# Redesigning a minibinder against an M22 glycoprotease

The target was a peptidase M22 glycoprotease from Verrucomicrobiota, possibly a single domain of the full protein, and the binder was a 67-residue miniprotein. All structures and binding effects described here were computed, and none has been tested experimentally.

Target sequence: MKTLAIEFSTDQRSVAVLEDENVRGAAMETATRETHAFALIEQALAQAGMQREEIECLAIGIGPGSYTGIRAAIAIAQGWQLARPIQLAGVSSVESLVFEAQQKAIFGKVDIVIDAQRNEFYLANYEVNATGWREIEPLRLVTLDQVNVRLGANEILVGPEVTRWFKDGTVLFPSANNLGRLAAAKKSFLTAENLRPIYLREVSFVKAPPPRVIPVG

Starting binder: DDDDDDFVIYKIYSKKSGEEYIVVLLFLDDGTVWAFVFTKNGDVLFEKNITEEEAEKLVEKYKKLQK

Modelled complex:
Amino acid sequence: MKTLAIEFSTDQRSVAVLEDENVRGAAMETATRETHAFALIEQALAQAGMQREEIECLAIGIGPGSYTGIRAAIAIAQGWQLARPIQLAGVSSVESLVFEAQQKAIFGKVDIVIDAQRNEFYLANYEVNATGWREIEPLRLVTLDQVNVRLGANEILVGPEVTRWFKDGTVLFPSANNLGRLAAAKKSFLTAENLRPIYLREVSFVKAPPPRVIPVG
Amino acid sequence: DDDDDDFVIYKIYSKKSGEEYIVVLLFLDDGTVWAFVFTKNGDVLFEKNITEEEAEKLVEKYKKLQK
């Protein structure tokens, strides 16, 4: 199965082209204000020696993380599916980061920490070893102080830019390579309707910037 | 819920060329639009962050091809 993986949930935006679980091409950029999604896709396809028409599955990082990046990846997947018959897979940032940790031999009590803005964090707790991992506590929103309690319990914090808030943490980013490997191994496909970002914050709780005024006429 | 749909996709068929165009508009929090256009064959014709006014013109351009 030929898979294109799109991982835009952090500032390290990546794409990968896989044949089954084997990465054949990859591209990465550090995000700016502009999105260069199709440049990355073309670069990964060229490295793999594949054409866009050969892709049978789009694997999407569904977060949590950068709302704009995740929605861009989902928009690409849904637009592509309207053009061609293609299967869709979603993989959370938590699953990707746990796999990244395992691949780097980060074992023991591993806590996935992802910035949720407004001094809150997504937190999930895992036991990780060389043969696999096990969820101890599911993904939830917590305060900065609640994460600090885990540091006192001799647990390993991992996540994108995690040292920005927790100096003893270990910085890890989800990657399209591992996203694609997880999707290919699981073979758990979704409809476009069910390909949705992970978002745990209630809308009424969110403090938005001043509403955008839509011009009339 | 209803706030999850922050993008719009137009599927536009041109009788003249026999081509199908997929126009995607992602509405961003800063009031701009990330827009891209591609064909069924995978050709990417446009990818840019643009204004809402420019996005309307982009859609109008492709809608004129439905004749």
């Amino acid at each position: 199965m030929k898979t294109l993986a799109i991982e835009f949930s952090t500032d390290q935006r990546s794409v990968a082209v896989l044949e089954d679980e084997n990465v054949r091409g990859a591209a990465m950029e550090t995000a700016t204000r502009e999105t260069h999604a199709f440049a990355l896709i073309e670069q990964a396809l060229a490295q793999a020696g594949m054409q866009r028409e050969e892709i049978e599955c789009l694997a999407i990082g569904i977060g949590p993380g950068s709302y704009t990046g995740i929605r861009a990846a989902i928009a690409i997947a849904q637009g592509w599916q309207l053009a061609r018959p293609i299967q869709l897979a979603g993989v959370s940032s938590v699953e990707s980061l746990v796999f990244e940790a395992q691949q780097k031999a980060i074992f023991g009590k591993v806590d996935i920490v992802i910035d949720a803005q407004r001094n809150e964090f997504y937190l999930a707790n895992y036991e990780v070893n060389a043969t696999g991992w096990r969820e101890i506590e599911p993904l939830r929103l917590v305060t900065l102080d609640q994460v600090n309690v885990r540091l006192g319990a001799n647990e390993i914090l991992v996540g994108p830019e995690v040292t920005r808030w927790f100096k003893d943490g270990t910085v890890l980013f989800p990657s399209a390579n591992n996203l694609g490997r997880l999707a290919a191994a699981k073979k758990s496909f979704l409809t476009a309707e069910n390909l949705r970002p992970i978002y745990l914050r209630e809308v009424s709780f969110v403090k938005a910037p001043p509403p955008r005024v839509i011009p009339v006429g | 819920d209803d706030d999850d749909d922050d993008f719009v996709i137009y599927k536009i068929y041109s009788k003249k060329s026999g081509e199908e165009y997929i126009v995607v508009l992602l509405f961003l929090d800063d009031g701009t639009v990330w827009a891209f256009v591609f064909t069924k064959n995978g050709d990417v014709l446009f990818e840019k962050n643009i204004t809402e006014e420019e996005a309307e013109k982009l859609v109008e351009k492709y809608k004129k091809l439905q004749k």

The starting design laid four strands across a mostly helical face of the target. Binder residues F7, I9, I22 and L26 lined the target helix running from R71 to A83, while the binder's aromatic W34, F36 and F38 covered a patch around target F38, I76 and W80. Both chains happened to have a phenylalanine at position 38.

Polar contacts surrounded this hydrophobic center. Binder E47 hydrogen-bonded to the backbone of target A37 and F38, binder K11 to the backbone of target L82, and the backbone of binder G42 to target R52. In the binder's acidic tail, D4 and D6 formed salt bridges with target R196 and R71, respectively.

Each candidate was built on the best design so far, called the template, and compared with it.

1. Against the starting template, G42->A likely won on predicted binding. This loop position kept its backbone hydrogen bond to target R52, and the new methyl group rested against the same arginine, probably adding a little buried surface that glycine could not supply. Farther away, binder F7 and I9 reached target P211, and I9 formed a backbone hydrogen bond with target R212. This candidate became the template.

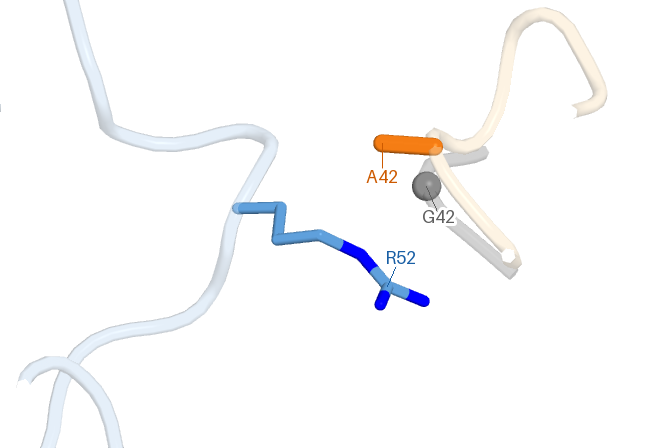
G42->A beside target R52, with the old side chain in gray, the new one in orange and the target's residues in blue. Each close-up shows one of several predicted models, with close polar atoms joined by dashes; some don't hold up in repeat predictions, and the text doesn't count them.

2. With I9->A, the binder was expected to bind about equally well. The isoleucine, on the first strand, had touched target Q78, L82 and P211 and paired its backbone with target R212 and I214. Alanine only grazed L82, and binder F7 lost contact with target I74. The contacts did not explain why so much could be given up so cheaply. The template kept I9.

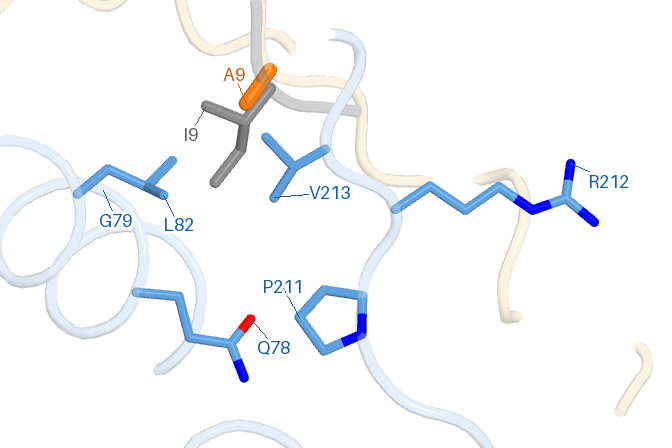
I9->A among target Q78, G79, L82, P211, R212 and V213.

3. Carrying D3->A, the modeled complex appeared about as stable as the template's. The aspartate had only brushed target V206 and R212, and the alanine made similarly faint contact with target Y67, while binder I9 slipped off target P211. This tail position seemed to contribute little in either form, and D3 stayed.

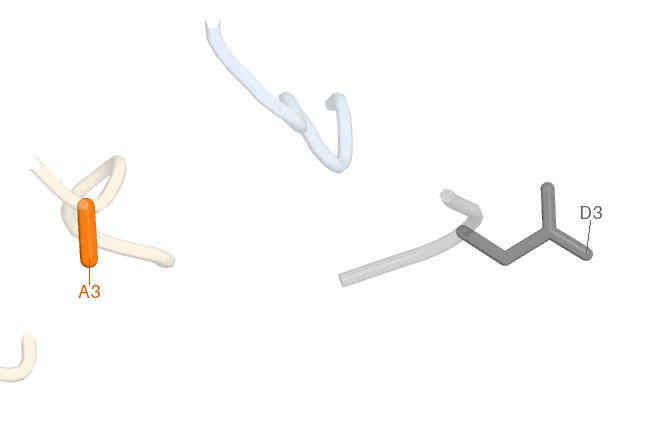
D3->A, with the old binder laid onto the new pose and no target residue near enough to draw.

4. The predicted grip of the F7->L variant tightened. Phenylalanine on the first strand had spread over target I74, A75, Q78 and P211, whereas leucine settled against A75 alone. Losing contacts does not by itself explain a gain, though a smaller, more flexible side chain may have fitted the helix more comfortably. L7 was carried forward.

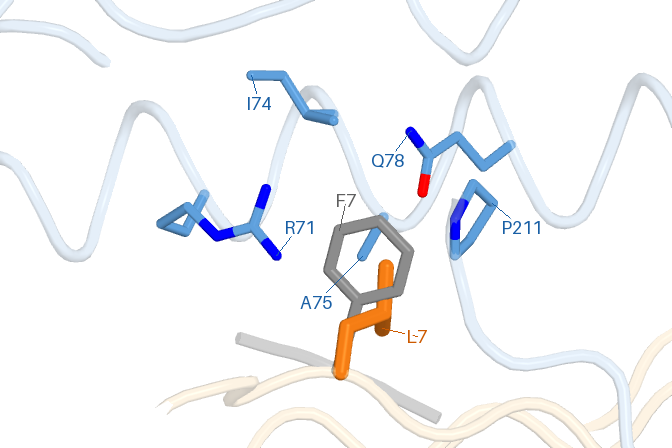
F7->L with target R71, I74, A75, Q78 and P211.

5. The model said D2->Y left the interface about as strong as before. The aspartate, near the tip of the tail, had no consistent partner. Tyrosine leaned against target F205, and binder D4 gained a salt bridge with target R196. Such contacts may be worth little when a flexible tail has to hold still to make them. The template was unchanged.

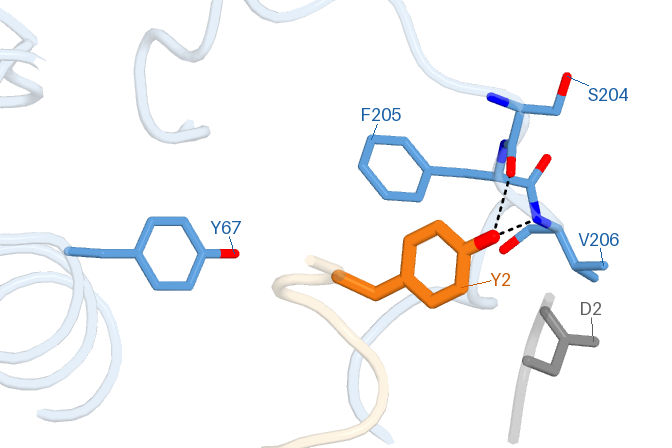
D2->Y near target Y67, S204, F205 and V206, with the old binder laid onto the new pose.

6. The computed affinity conferred by V24->Y/F38->V trailed the template's by a wide margin. Binder V24, on the second strand, had lightly touched target A75 and G79, and binder F38, on the third, had nestled against target F38, G79, W80 and A83. The variant could not be placed reliably, so its contacts were unknown. Crowding from the tyrosine, a hollow left by the missing phenyl ring, or both could have been responsible. Neither change was kept.

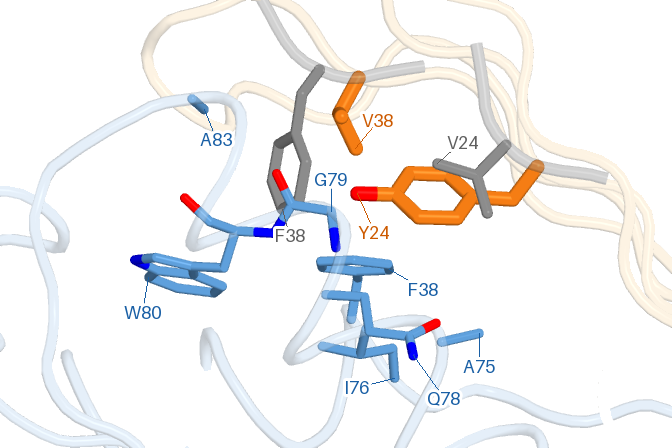
V24->Y/F38->V with target F38, A75, I76, Q78, G79, W80 and A83.

7. Against the template, D2->Q/L7->W/I9->D/F38->T likely lost heavily on predicted binding. Binder D2 had been unengaged, but L7 had touched target A75, I9 had lain along target Q78 and L82, and binder F38 had filled the patch around target W80. Again, no trustworthy arrangement emerged. Added bulk, a charge on a hydrophobic face and the loss of an aromatic ring were all plausible causes that could not be separated. The candidate was dropped.

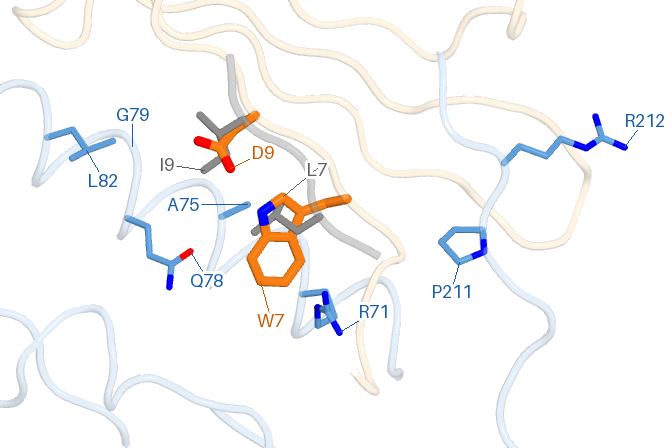
L7->W/I9->D with target R71, A75, Q78, G79, L82, P211 and R212.

8. With K40->E, the binder was predicted to hold the target about as well as before. Lysine and glutamate alike only skimmed target A83 and R84 from this loop. A negative charge near an arginine might look attractive, but no salt bridge formed, which suggested that the side chain mostly faced solvent. The template kept K40.

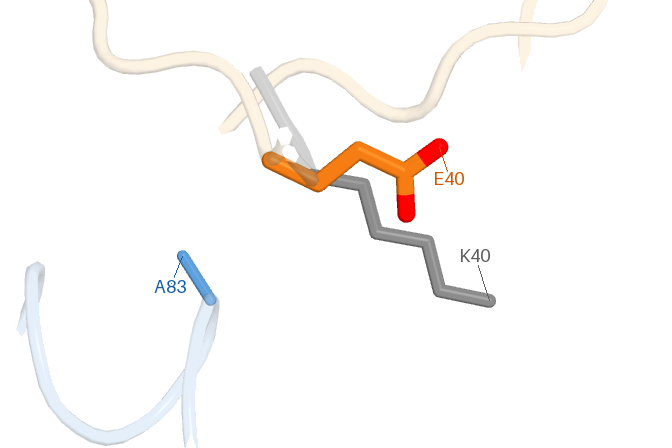
K40->E beside target A83.

9. Carrying V24->I, the modeled complex appeared far less stable than the template's. Valine had just reached target A75 and G79, and isoleucine pressed more fully against A75. Meanwhile, binder I9 lost its backbone hydrogen bonds to target R212 and I214, and binder I12 came away from target V216. Among these particular neighbors, the extra carbon may have crowded the interface and shifted the sheet. The candidate was set aside.

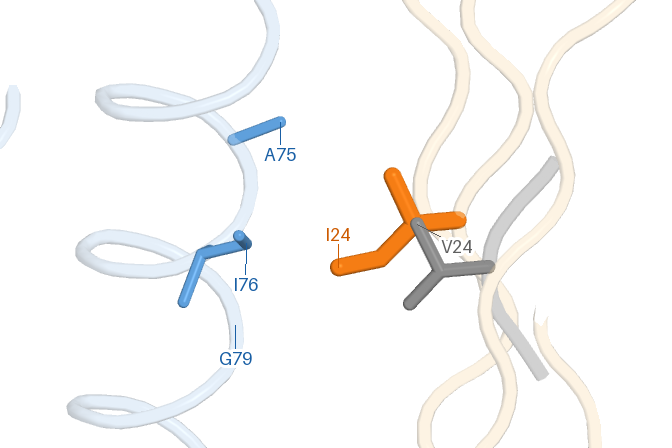
V24->I facing target A75, I76 and G79.

10. The computed grip of the D2->Y/W34->Y variant tightened. The previously idle position 2 now touched target Y67 and Y199. On the third strand, Y34 kept the tryptophan's contacts with target T35, A72 and I76 but released A37 and F38. Elsewhere, binder A42 met target W80, binder N49 met target E34 and binder D43 formed a salt bridge with target R52, while binder I9 left target Q78. Because D2->Y alone had tied on this same template, the smaller ring at 34 was the likelier source of the gain, perhaps by letting the sheet reseat. Both changes entered the template.

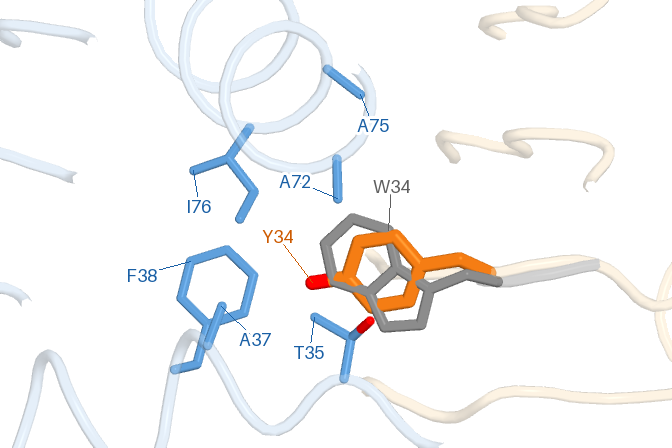
W34->Y among target T35, A37, F38, A72, A75 and I76.

11. The model said I9->V/V24->Q/N41->H/V44->L greatly weakened the interface. Binder positions 9 and 44 still touched target L82 and F38, respectively, and H41 grazed target E53, where asparagine had grazed E53 and R84. Q24 replaced valine's light touch with a hydrogen bond to the backbone of target A75. Burying a polar amide can cost more than such a bond repays, which made Q24 a suspect, though it was not tested alone. None of these changes was kept.

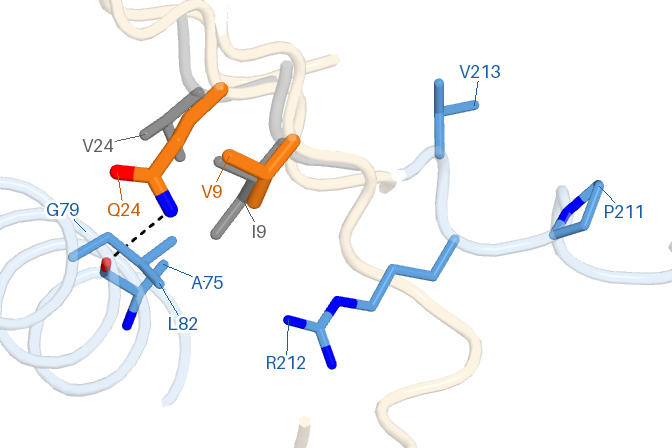
I9->V/V24->Q with target A75, G79, L82, P211, R212 and V213.

12. The predicted affinity conferred by V24->I/F36->V/K40->R/D43->K exceeded the template's. I24 again sat against target A75, while V36, on the adjacent strand, kept target F38 and gave up the phenylalanine's contacts with A75 and I76. R40 stayed as peripheral as the lysine, and K43 lay alongside target R52 in place of the salt bridge. Binder I9 gained target Q78 and G79, and binder K11 bonded to the backbone of target L82. In exchange, binder Y34 lost target I76, and binder A42 lost both its hydrogen bond to target R52 and its contact with R84. Since V24->I had done badly alone, shrinking position 36 may have made room for it, although the earlier W34->Y and the loop changes could also have contributed. All four changes were carried forward.

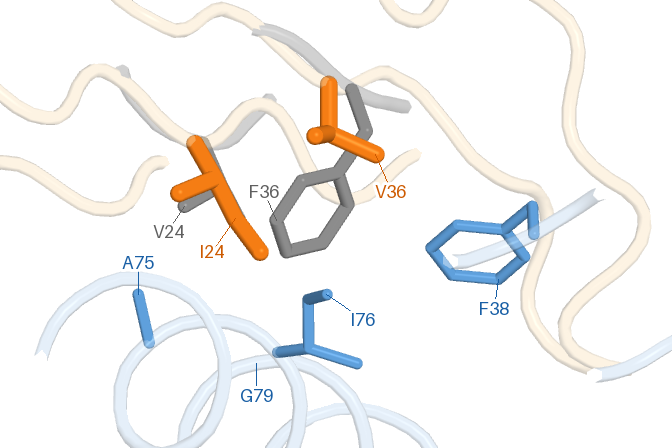
V24->I/F36->V with target F38, A75, I76 and G79.

13. Against the new template, E47->D likely lost on predicted binding. On the fourth strand, the shorter acid still hydrogen-bonded to the backbone of target A37 and F38 and touched F38, but it no longer lay against H36 and A37. Binder N49 also lost its bond to the backbone of target R33. New contacts from binder Y2, L28 and A42 to target F205, T68 and R52, respectively, apparently did not make up for the shorter reach. E47 stayed.

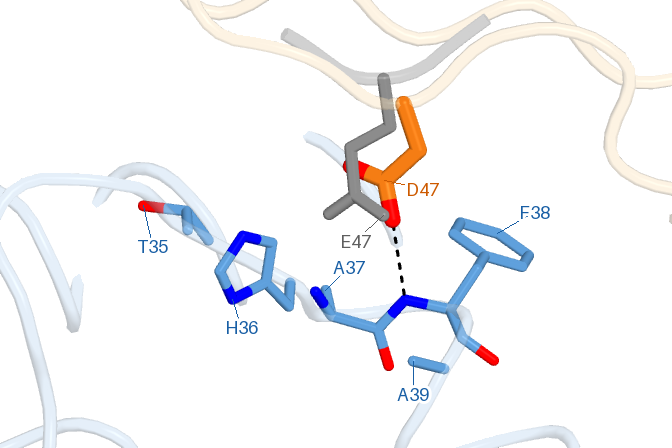
E47->D beside target T35, H36, A37, F38 and A39.

14. With K43->Y, the binder was expected to bind about equally well. Tyrosine kept the lysine's contact with target R52 and extended to E53. Within the same binder loop, a backbone hydrogen bond to R52 passed from N41 to A42, so the loop seemed mostly to have traded one hold for another. The template kept K43.

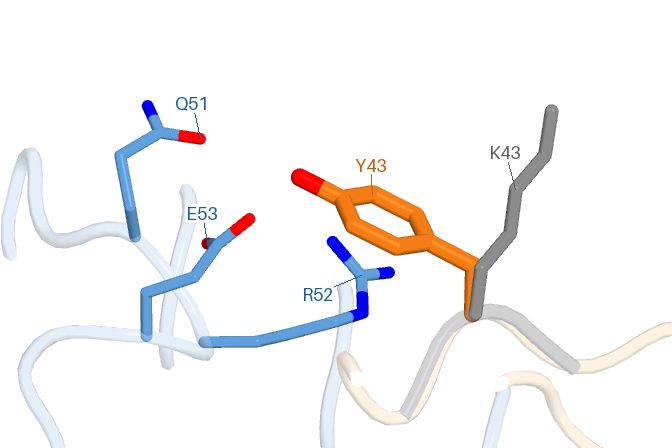
K43->Y beside target Q51, R52 and E53.

15. Carrying N41->Y, the computed complex appeared about as stable as the template's. The backbone bond to target R52 and the contact with target E53 both survived. The ring lay against target R84 where asparagine had hydrogen-bonded to it, apparently an even exchange. N41 remained.

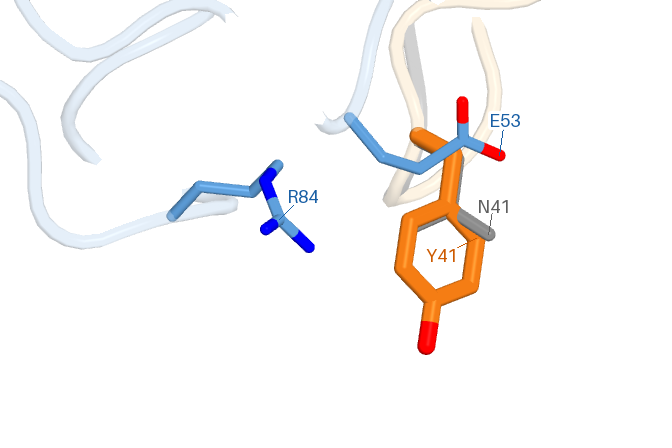
N41->Y with target E53 and R84.

16. The predicted grip of the E47->Q variant loosened. Glutamine preserved the hydrogen bonds to the backbone of target A37 and F38 and still rested on H36 and F38, but its close fit against A37 went, as did the bond from binder N49 to target R33. Target A37 and F38 sit at the start of a helix, where exposed backbone NH groups tend to favor a negative charge. Together with the aspartate result, this suggested that both length and charge mattered. The template kept E47.

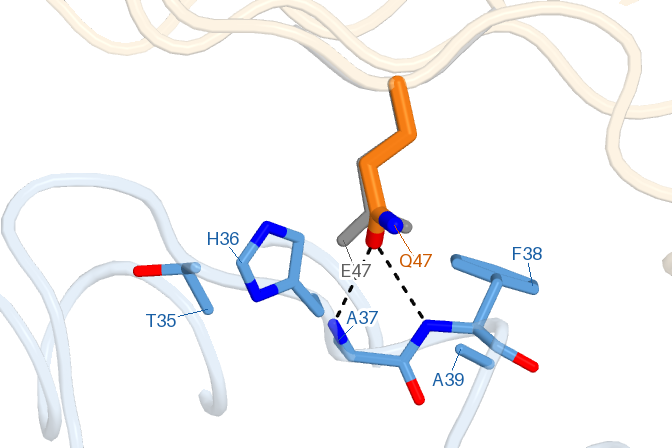
E47->Q beside target T35, H36, A37, F38 and A39.

17. The model said N41->H left the strength of the interface about the same. Histidine retained the backbone bond to target R52 and the contact with target E53, but not the hydrogen bond to target R84. The backbone of binder R40 bonded to R84 instead, which may have compensated. The change was not adopted.

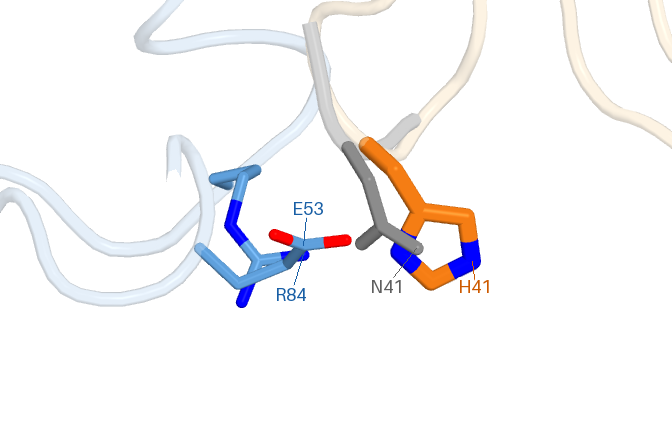
N41->H with target E53 and R84.

The best design overall was candidate 12, which carried D2->Y/F7->L/V24->I/W34->Y/F36->V/K40->R/G42->A/D43->K. It was predicted to bind far better than the starting design, and its interface was modeled with confidence.

Final binder: DYDDDDLVIYKIYSKKSGEEYIVILLFLDDGTVYAVVFTRNAKVLFEKNITEEEAEKLVEKYKKLQK

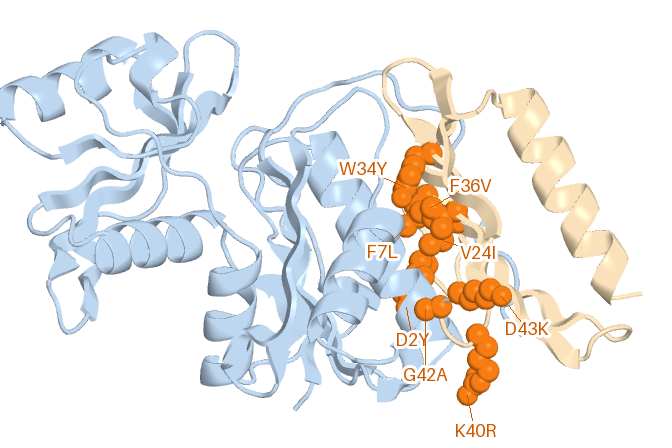
The whole final complex, with the target in pale blue, the binder in pale orange and the side chains that differ from the start as orange spheres.

For this target, the predictions favored a hydrophobic sheet of moderate bulk against the helix around target A72, A75 and G79. In the binder, that meant leucine at 7, tyrosine at 34, and isoleucine at 24 accompanied by valine at 36, alongside the unvaried I22 and L26. Binder F38 filled the patch by target F38 and W80. Both candidates that replaced it fared far worse, though each carried other changes too.

At the edges, the predictions favored glutamate at binder position 47, facing the backbone of target A37 and F38, and alanine over glycine at 42, beside target R52. Binder positions 2, 3, 9, 40, 41 and 43 tolerated the single changes tried, without a clear gain. The models argued against shortening or neutralizing E47, against enlarging position 24 while its neighbors remained bulky and, less certainly, against putting polar or charged side chains into the hydrophobic center.